Researcher: This site on the Tox-PL domain-containing protein from Paenibacillus sets an exposed strand beside a helix with both acidic and nonpolar side chains. How does one binder satisfy backbone hydrogen bonds, charges and greasy surface together?

The target is: MHEKNPETIPDQNCTLCTIAGLHIPALTPYQVFEQTGYMDGPPHDSEAISAMLVTMKMSDGSYERFATLEEAERAMLQFGDNQKFCVGYASDQDVGHMVAAQKAMGGMYYYDFQNSTHAQLPTSTGYKFYVWPIYS

The starting minibinder, 92 residues long, is: LTLRVRTRIERREDADGNVTVIADVEVELEVGGVRTRQRGRLRASRASGAREKARAFAFPDPDDPDYLYLVIVQLDYDNLEVRVRLLRVRSR

In silico complex, binder last:
Amino acid sequence: MHEKNPETIPDQNCTLCTIAGLHIPALTPYQVFEQTGYMDGPPHDSEAISAMLVTMKMSDGSYERFATLEEAERAMLQFGDNQKFCVGYASDQDVGHMVAAQKAMGGMYYYDFQNSTHAQLPTSTGYKFYVWPIYS
Amino acid sequence: LTLRVRTRIERREDADGNVTVIADVEVELEVGGVRTRQRGRLRASRASGAREKARAFAFPDPDDPDYLYLVIVQLDYDNLEVRVRLLRVRSR
């Protein structure tokens, strides 16, 4: 059973912000937190993320993990145009972050819903990249 | 509550020398005397670059329709290992 974190501040949580921003219709991070039964998880807690996405009816919970951004992008680019994803990344030295991703016009575009800005993902070694396709 | 997971992992090589890993998975969950079974497959070719693939199986909670049990099956391609996690999540 995934433990609830009562001290979570939802609009300061990258996972909740990303899920909320990708939801159709758009939700607040507070709404996602409440609807998941006060579940949260860091971006490398792939089991918690899968559970949250299934709860929100945004995914079947399936994901892939890659060792590099290049490999993750190659996999995402195999999807149809406009496909959206949750992308989590972390390393042994970086607790990590989650962003929204979308394939558009043959490229990948990333958005950070926590900080309300376009995102750049790390190309340095040591990261893991988790990719969840999101229903349209 | 009883969870049983059976796995069969195969490595196959096609005529062109491409290696594919296939994990056939059967998930059986028993809750409150109700036994349910689901089957699935996790498949990856060496060319995909993926290091892990996961698939989730959802089972209604027979005692509370507001919840379901989510069984997450994770295949680590480097070690040919399967990990399993059971979570109870809201369905409504």

Modeller: All structures and binding outcomes here are computed, not measured. Initially, binder residues 51 to 54 pair with the target strand at Y63 to R65. On the helix, binder L70 touches target A51 and V54, while binder I72, Q74 and R85 gather around target E47.

Researcher: For the first round, is the binder worse after A50Q+E52D+A54V?

Modeller: Yes, it is predicted to bind far worse, with no reliable placement. Binder A50 lay against target F66, while E52 and A54 paired with target R65 and Y63. A shorter acid or a branched valine may upset that pairing, but the changes cannot be separated. The starting design stays.

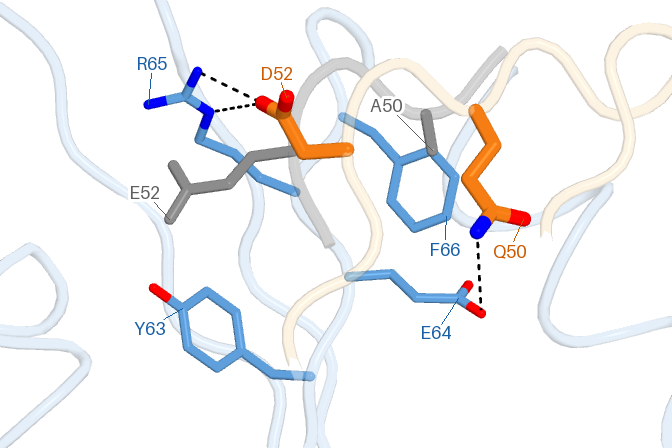
Binder changes E52D and A50Q near target Y63, E64, R65 and F66, with old side chains gray, new ones orange and target residues blue. The close-ups each come from a single predicted structure, whose polar contacts are dashed; a bond that most other predictions lack is treated as absent in the text.

Researcher: Rate A50I+R51Q+V89I as a modification.

Modeller: Beneficial, most likely, and it becomes the best design so far. Binder I50 covers target E64 as well as F66. Q51 gives up arginine's salt bridge to target E71, but keeps the backbone pairing and adds a hydrogen bond to target R65. I89 settles on target A51 and V54, where valine only grazed the surface. Fuller packing plausibly helps, though the three changes share the credit.

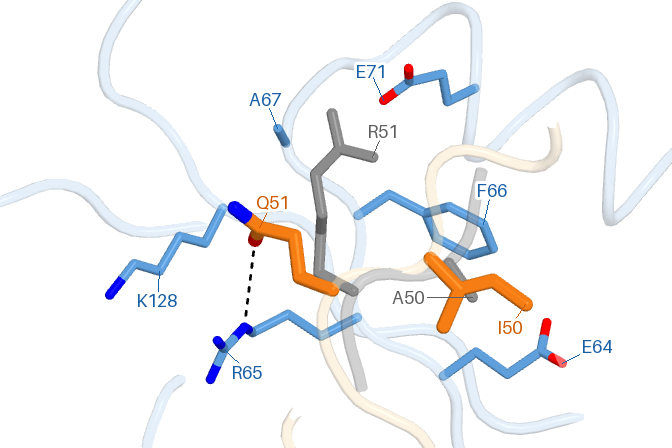
R51Q and A50I near target E64, R65, F66, A67 and E71.

Researcher: So if I introduce A56L+L87S into that, does binding go down?

Modeller: Yes, predicted binding drops sharply. On the pairing strand, binder L56 adds target S50 to alanine's contact with G61. S87 loses leucine's faint touch on the target helix, and binder I89 leaves target V54. The leucine may crowd the interface, or the serine may leave it underfilled.

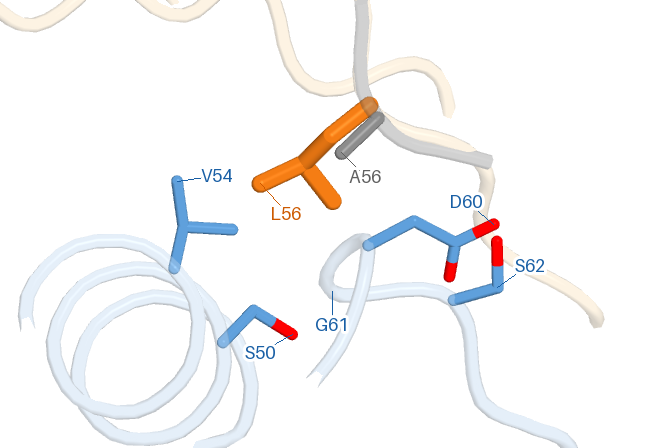
A56L near target S50, V54, G61 and S62.

Researcher: Explain what I50Y+K53V+S91W does to binding.

Modeller: It greatly impairs predicted binding. Binder Y50 only brushes target F66, where isoleucine sat firmly. V53 still touches target E64 but cannot form the salt bridge that lysine makes in the best design so far. W91 keeps the backbone bond to target K57 and adds packing, apparently too little to compensate.

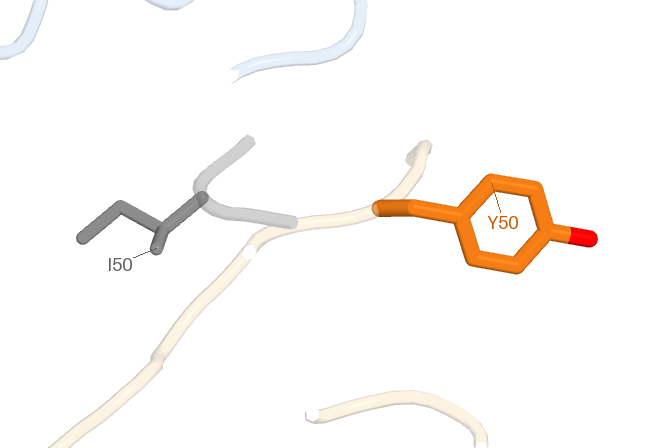
I50Y, with the old binder laid onto the new pose and no target residue close enough to draw.

Researcher: Is the binder worse after E52D+Q74M?

Modeller: Yes, much worse in the prediction. Binder D52 retains the backbone pairing and salt bridge with target R65, but loses glutamate's hydrogen bond and packing with target Y63, probably for lack of reach. M74 loses glutamine's hydrogen bonds to target E47 and Y63. Either loss could matter.

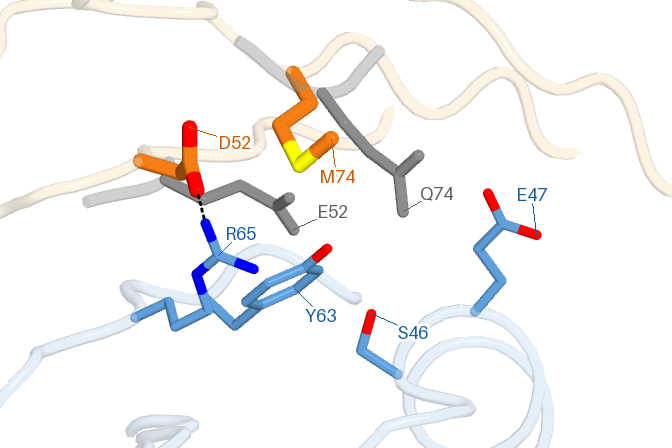
E52D and Q74M near target S46, E47, Y63 and R65.

Researcher: How do you rate K53I+R90Y?

Modeller: Harmful, most likely. Binder I53 loses the salt bridge and most of the contact with target E64. Y90, on the binder's last strand, gains a backbone bond to target T55, which arginine hardly reached. Both nonpolar replacements of K53 accompany poorer predictions, suggesting that its charge is useful.

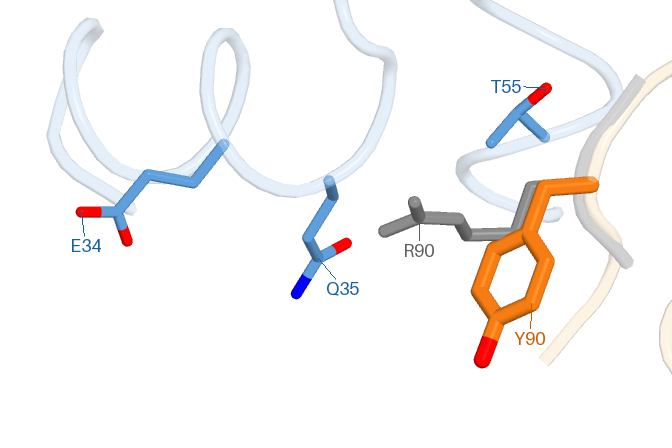
R90Y near target E34, Q35 and T55.

Researcher: If I introduce R55Y+L70V, does binding drop?

Modeller: No, it is expected to hold steady, and the best design so far stays. Binder position 55 only skims target S62 with either side chain. The shorter V70 keeps target A51 but loses V54, as does binder I89. New packing by binder L68, L87 and I89 on target T55, E47 and T36, respectively, may make up the difference.

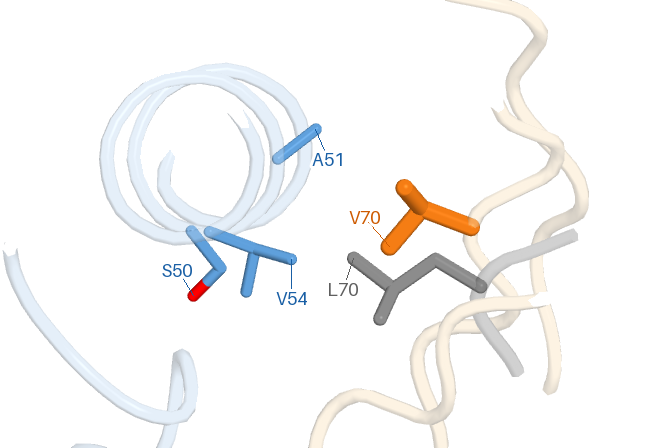
L70V near target S50, A51 and V54.

Researcher: What does I50V+K53P do?

Modeller: It severely impairs predicted binding, leaving no trustworthy pose. Binder I50 and K53 both contacted target E64. Valine offers less surface, while proline removes a charge and a backbone NH in the middle of the pairing strand. Distortion by proline is a reasonable suspicion, though it is not isolated.

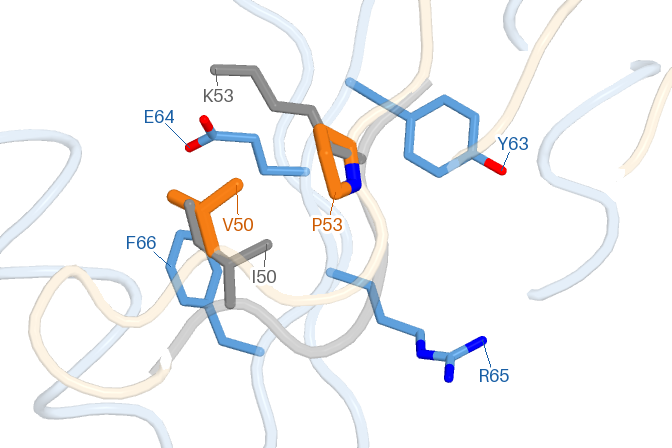
I50V and K53P laid onto the earlier design's pose, near target Y63, E64, R65 and F66.

Researcher: Is the binder worse after E10R+Q74A?

Modeller: No, it is predicted to bind better, and this is now the best design so far. Binder position 10 has no stable target contact before or after. A74 gives up glutamine's hydrogen bonds to target E47 and Y63, but binder R83 now engages both, and R85 adds a salt bridge to target D45. Alanine may make room for arginine, which the bulkier methionine would not. E10R could also contribute through overall charge.

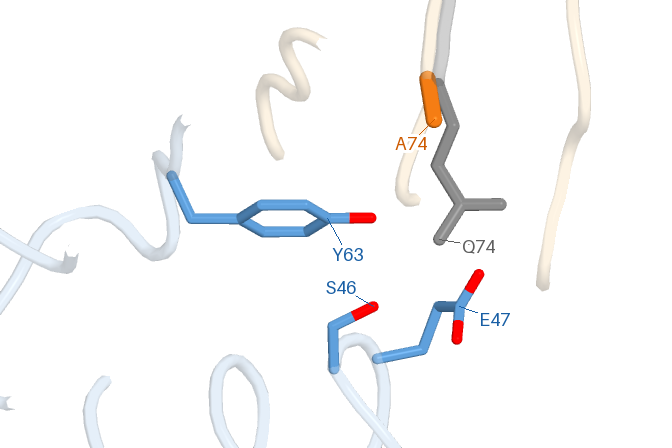
Q74A near target S46, E47 and Y63.

Researcher: Rate V19I+R85S+S91N on that new background.

Modeller: Neutral, most likely, so it is not kept. Binder position 19 stays off the interface. S85 still touches target E47 but loses the salt bridges to it and D45, and N91 loses the backbone bond to target K57. New contacts from binder I89 to target M39 and binder R92 to target Q35 may offset this.

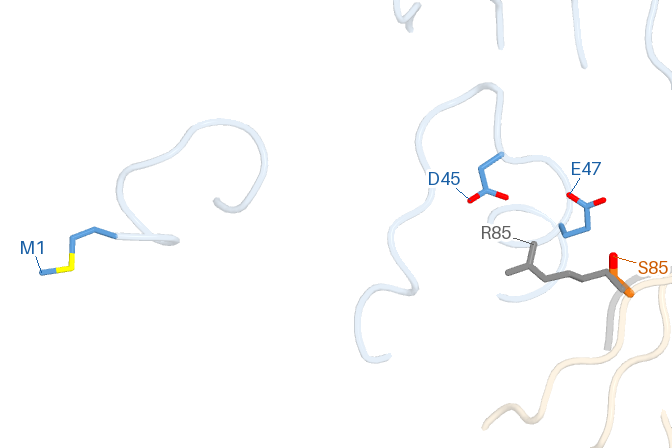
R85S near target M1, D45 and E47.

Researcher: And with G32S+A58T+R85S, does binding go down?

Modeller: No, the prediction holds steady, and nothing is carried forward. Binder loop position 32 remains out of contact, and T58 just begins to graze target V54. S85 replaces arginine's two salt bridges with a hydrogen bond to target E47, so those bridges seem dispensable in this setting.

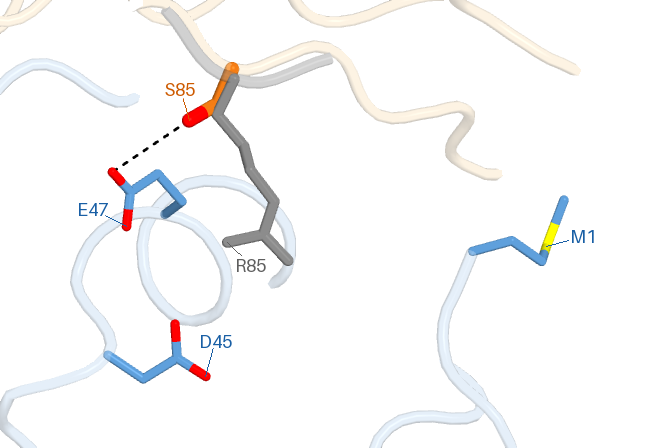
R85S beside target M1, D45 and E47.

Researcher: Explain what R85S+R92N does.

Modeller: It strongly impairs predicted binding. The binder shifts position, its S85 has none of arginine's hold on target D45 and E47, and its S91 loses target K57. The terminal residue 92 has no lasting contact either way. Since R85S is tolerated in other combinations, its lost contacts alone don't explain this.

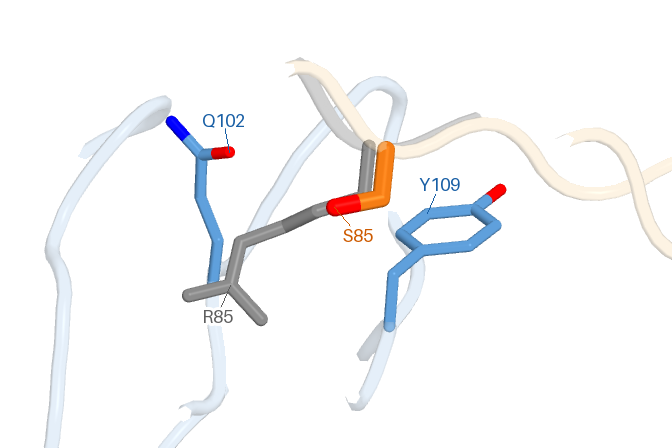
R85S, with the old binder laid onto the new pose, near target Q102 and Y109.

Researcher: Is the binder worse after G49K+Q51I+E52Y?

Modeller: Yes, it is predicted to be far worse. Binder K49 gains packing on target E71, but I51 loses both of glutamine's hydrogen bonds to target R65. Y52 keeps its backbone pairing and packing, yet lacks the salt bridge to R65 and the hydrogen bond to target Y63. Binder R83 and R85 lose salt bridges too. Added bulk seems a poor substitute for this polar network.

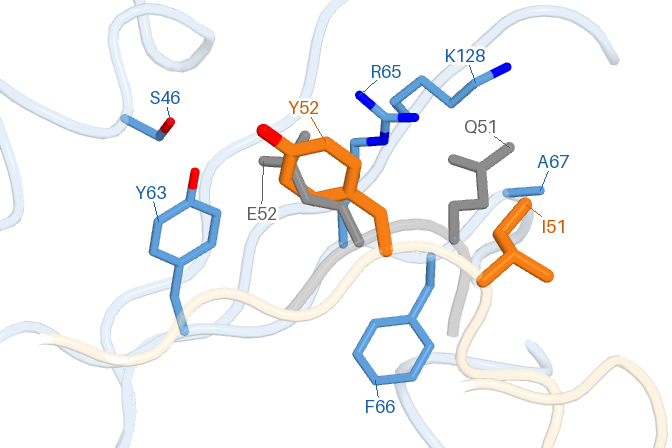
E52Y and Q51I near target Y63, R65, F66 and A67.

Researcher: Rate R55K+R92N.

Modeller: Very harmful, most likely. Binder K55 loses arginine's slight touch on target S62, and position 92 remains unengaged. The pose moves, and binder Q51 loses a hydrogen bond to target R65 and its packing on R65 and A67. The changed residues' own contacts don't account for so large an effect.

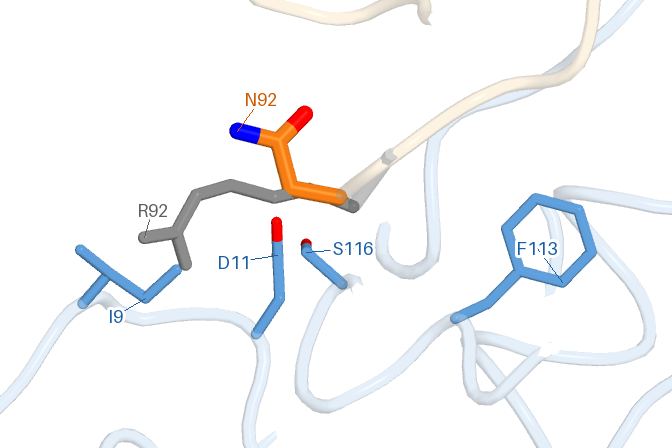
R92N, with the old binder laid onto the new pose, near target I9, D11, F113 and S116.

Researcher: If I introduce S48Y+A54I+I89F, does binding fall?

Modeller: Yes, it drops steeply in the prediction, and no dependable pose emerges. Binder S48 lay at the fringe of target F66, A54 paired with target Y63, and I89 rested on target V54. All three grow, so crowding is plausible. As with valine earlier, a branched residue at binder position 54 accompanies loss of the pose.

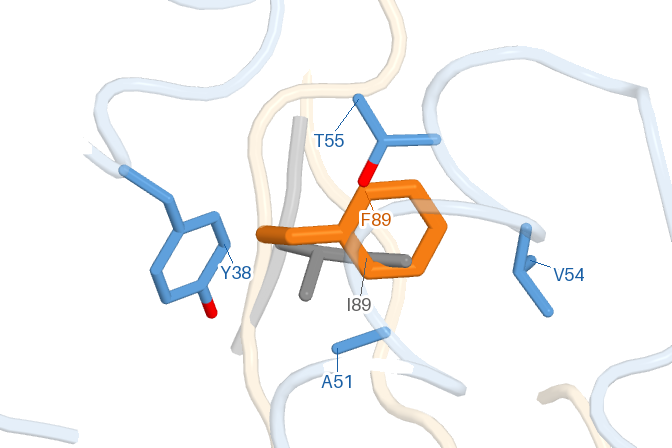
I89F laid onto the earlier design's pose, near target Y38, A51, V54 and T55.

Researcher: What does A58T+R92N do to binding?

Modeller: It leaves predicted binding essentially unchanged, so it is not adopted. Binder position 58 has no persistent contact as either residue. Unlike the unengaged arginine, N92 hydrogen-bonds to the backbone of target Q35 and T55, and through its own backbone to target K57. These bonds bring no net gain, but R92N is evidently not always damaging.

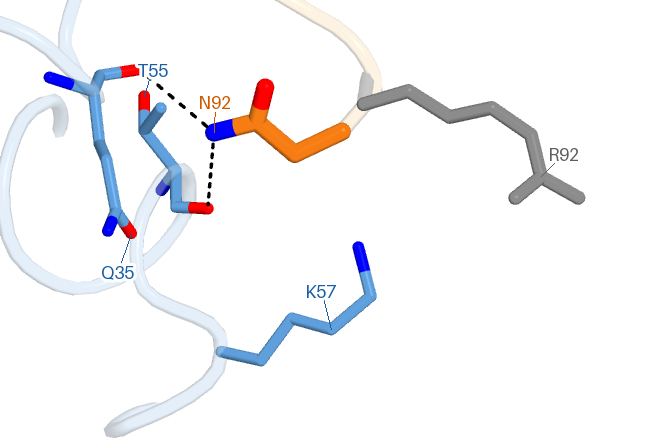
R92N near target Q35, T55 and K57.

Researcher: Is the binder worse after Y67F+R85S?

Modeller: Yes, it is expected to bind far worse. Binder position 67 makes no steady target contact with or without its hydroxyl. The binder moves, its S85 loses target D45 and E47, and its Q51 loses contacts with target R65 and F66. Arginine at 85 may help secure the pose against other changes, though the contacts leave the cause uncertain.

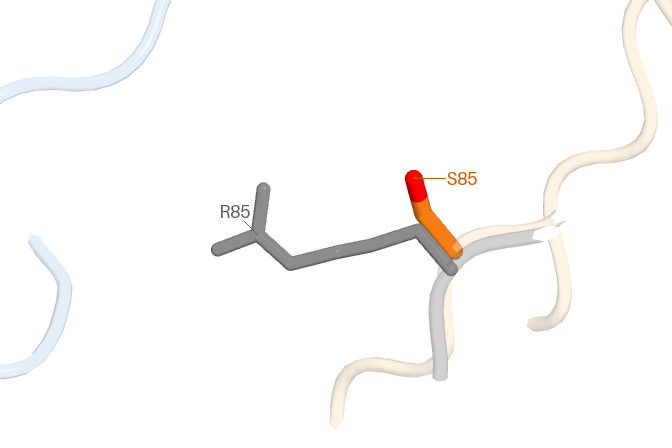
R85S, with the old binder laid onto the new pose and no target residue near enough to draw.

Researcher: Which design comes out best overall?

Modeller: The one combining A50I+R51Q+V89I with E10R+Q74A. It is predicted to bind better than the start, with a confidently modelled interface.

Its sequence is: LTLRVRTRIRRREDADGNVTVIADVEVELEVGGVRTRQRGRLRASRASGIQEKARAFAFPDPDDPDYLYLVIVALDYDNLEVRVRLLRIRSR

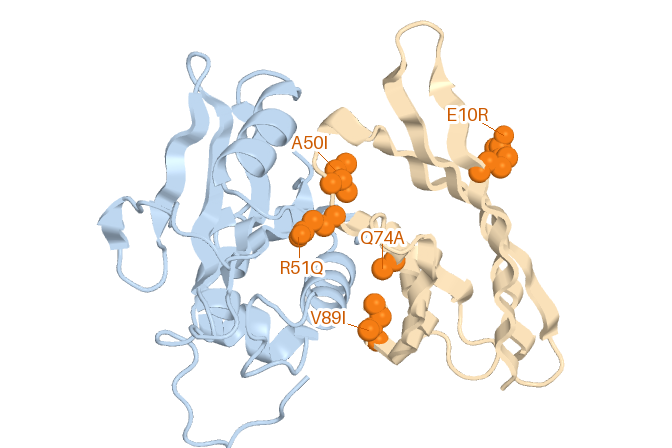
The whole final complex, with the target pale blue, the binder pale orange and side chains that differ from the start as orange spheres.

Researcher: What does this target want from a binder?

Modeller: The predictions favor backbone pairing from binder positions 51, 52 and 54 to target R65 and Y63. Along that stretch they favor isoleucine at 50 against target F66, glutamine at 51, glutamate at 52 to reach both R65 and Y63, lysine at 53 opposite target E64, and a small alanine at 54.

Facing the helix, they favor aliphatic side chains at binder 70, 72 and 89, with a small residue at 74 and arginines at 83 and 85 toward target E47 and D45. R85 is replaceable only in some combinations. Binder S91 adds a backbone bond to target K57.

Since the changes come in groups, the cautions are inferences: avoid proline in the pairing strand, branching or extra bulk at 54 and 56, shortening or neutralizing E52, and trading the polar side chains at 51 and 53 for nonpolar ones.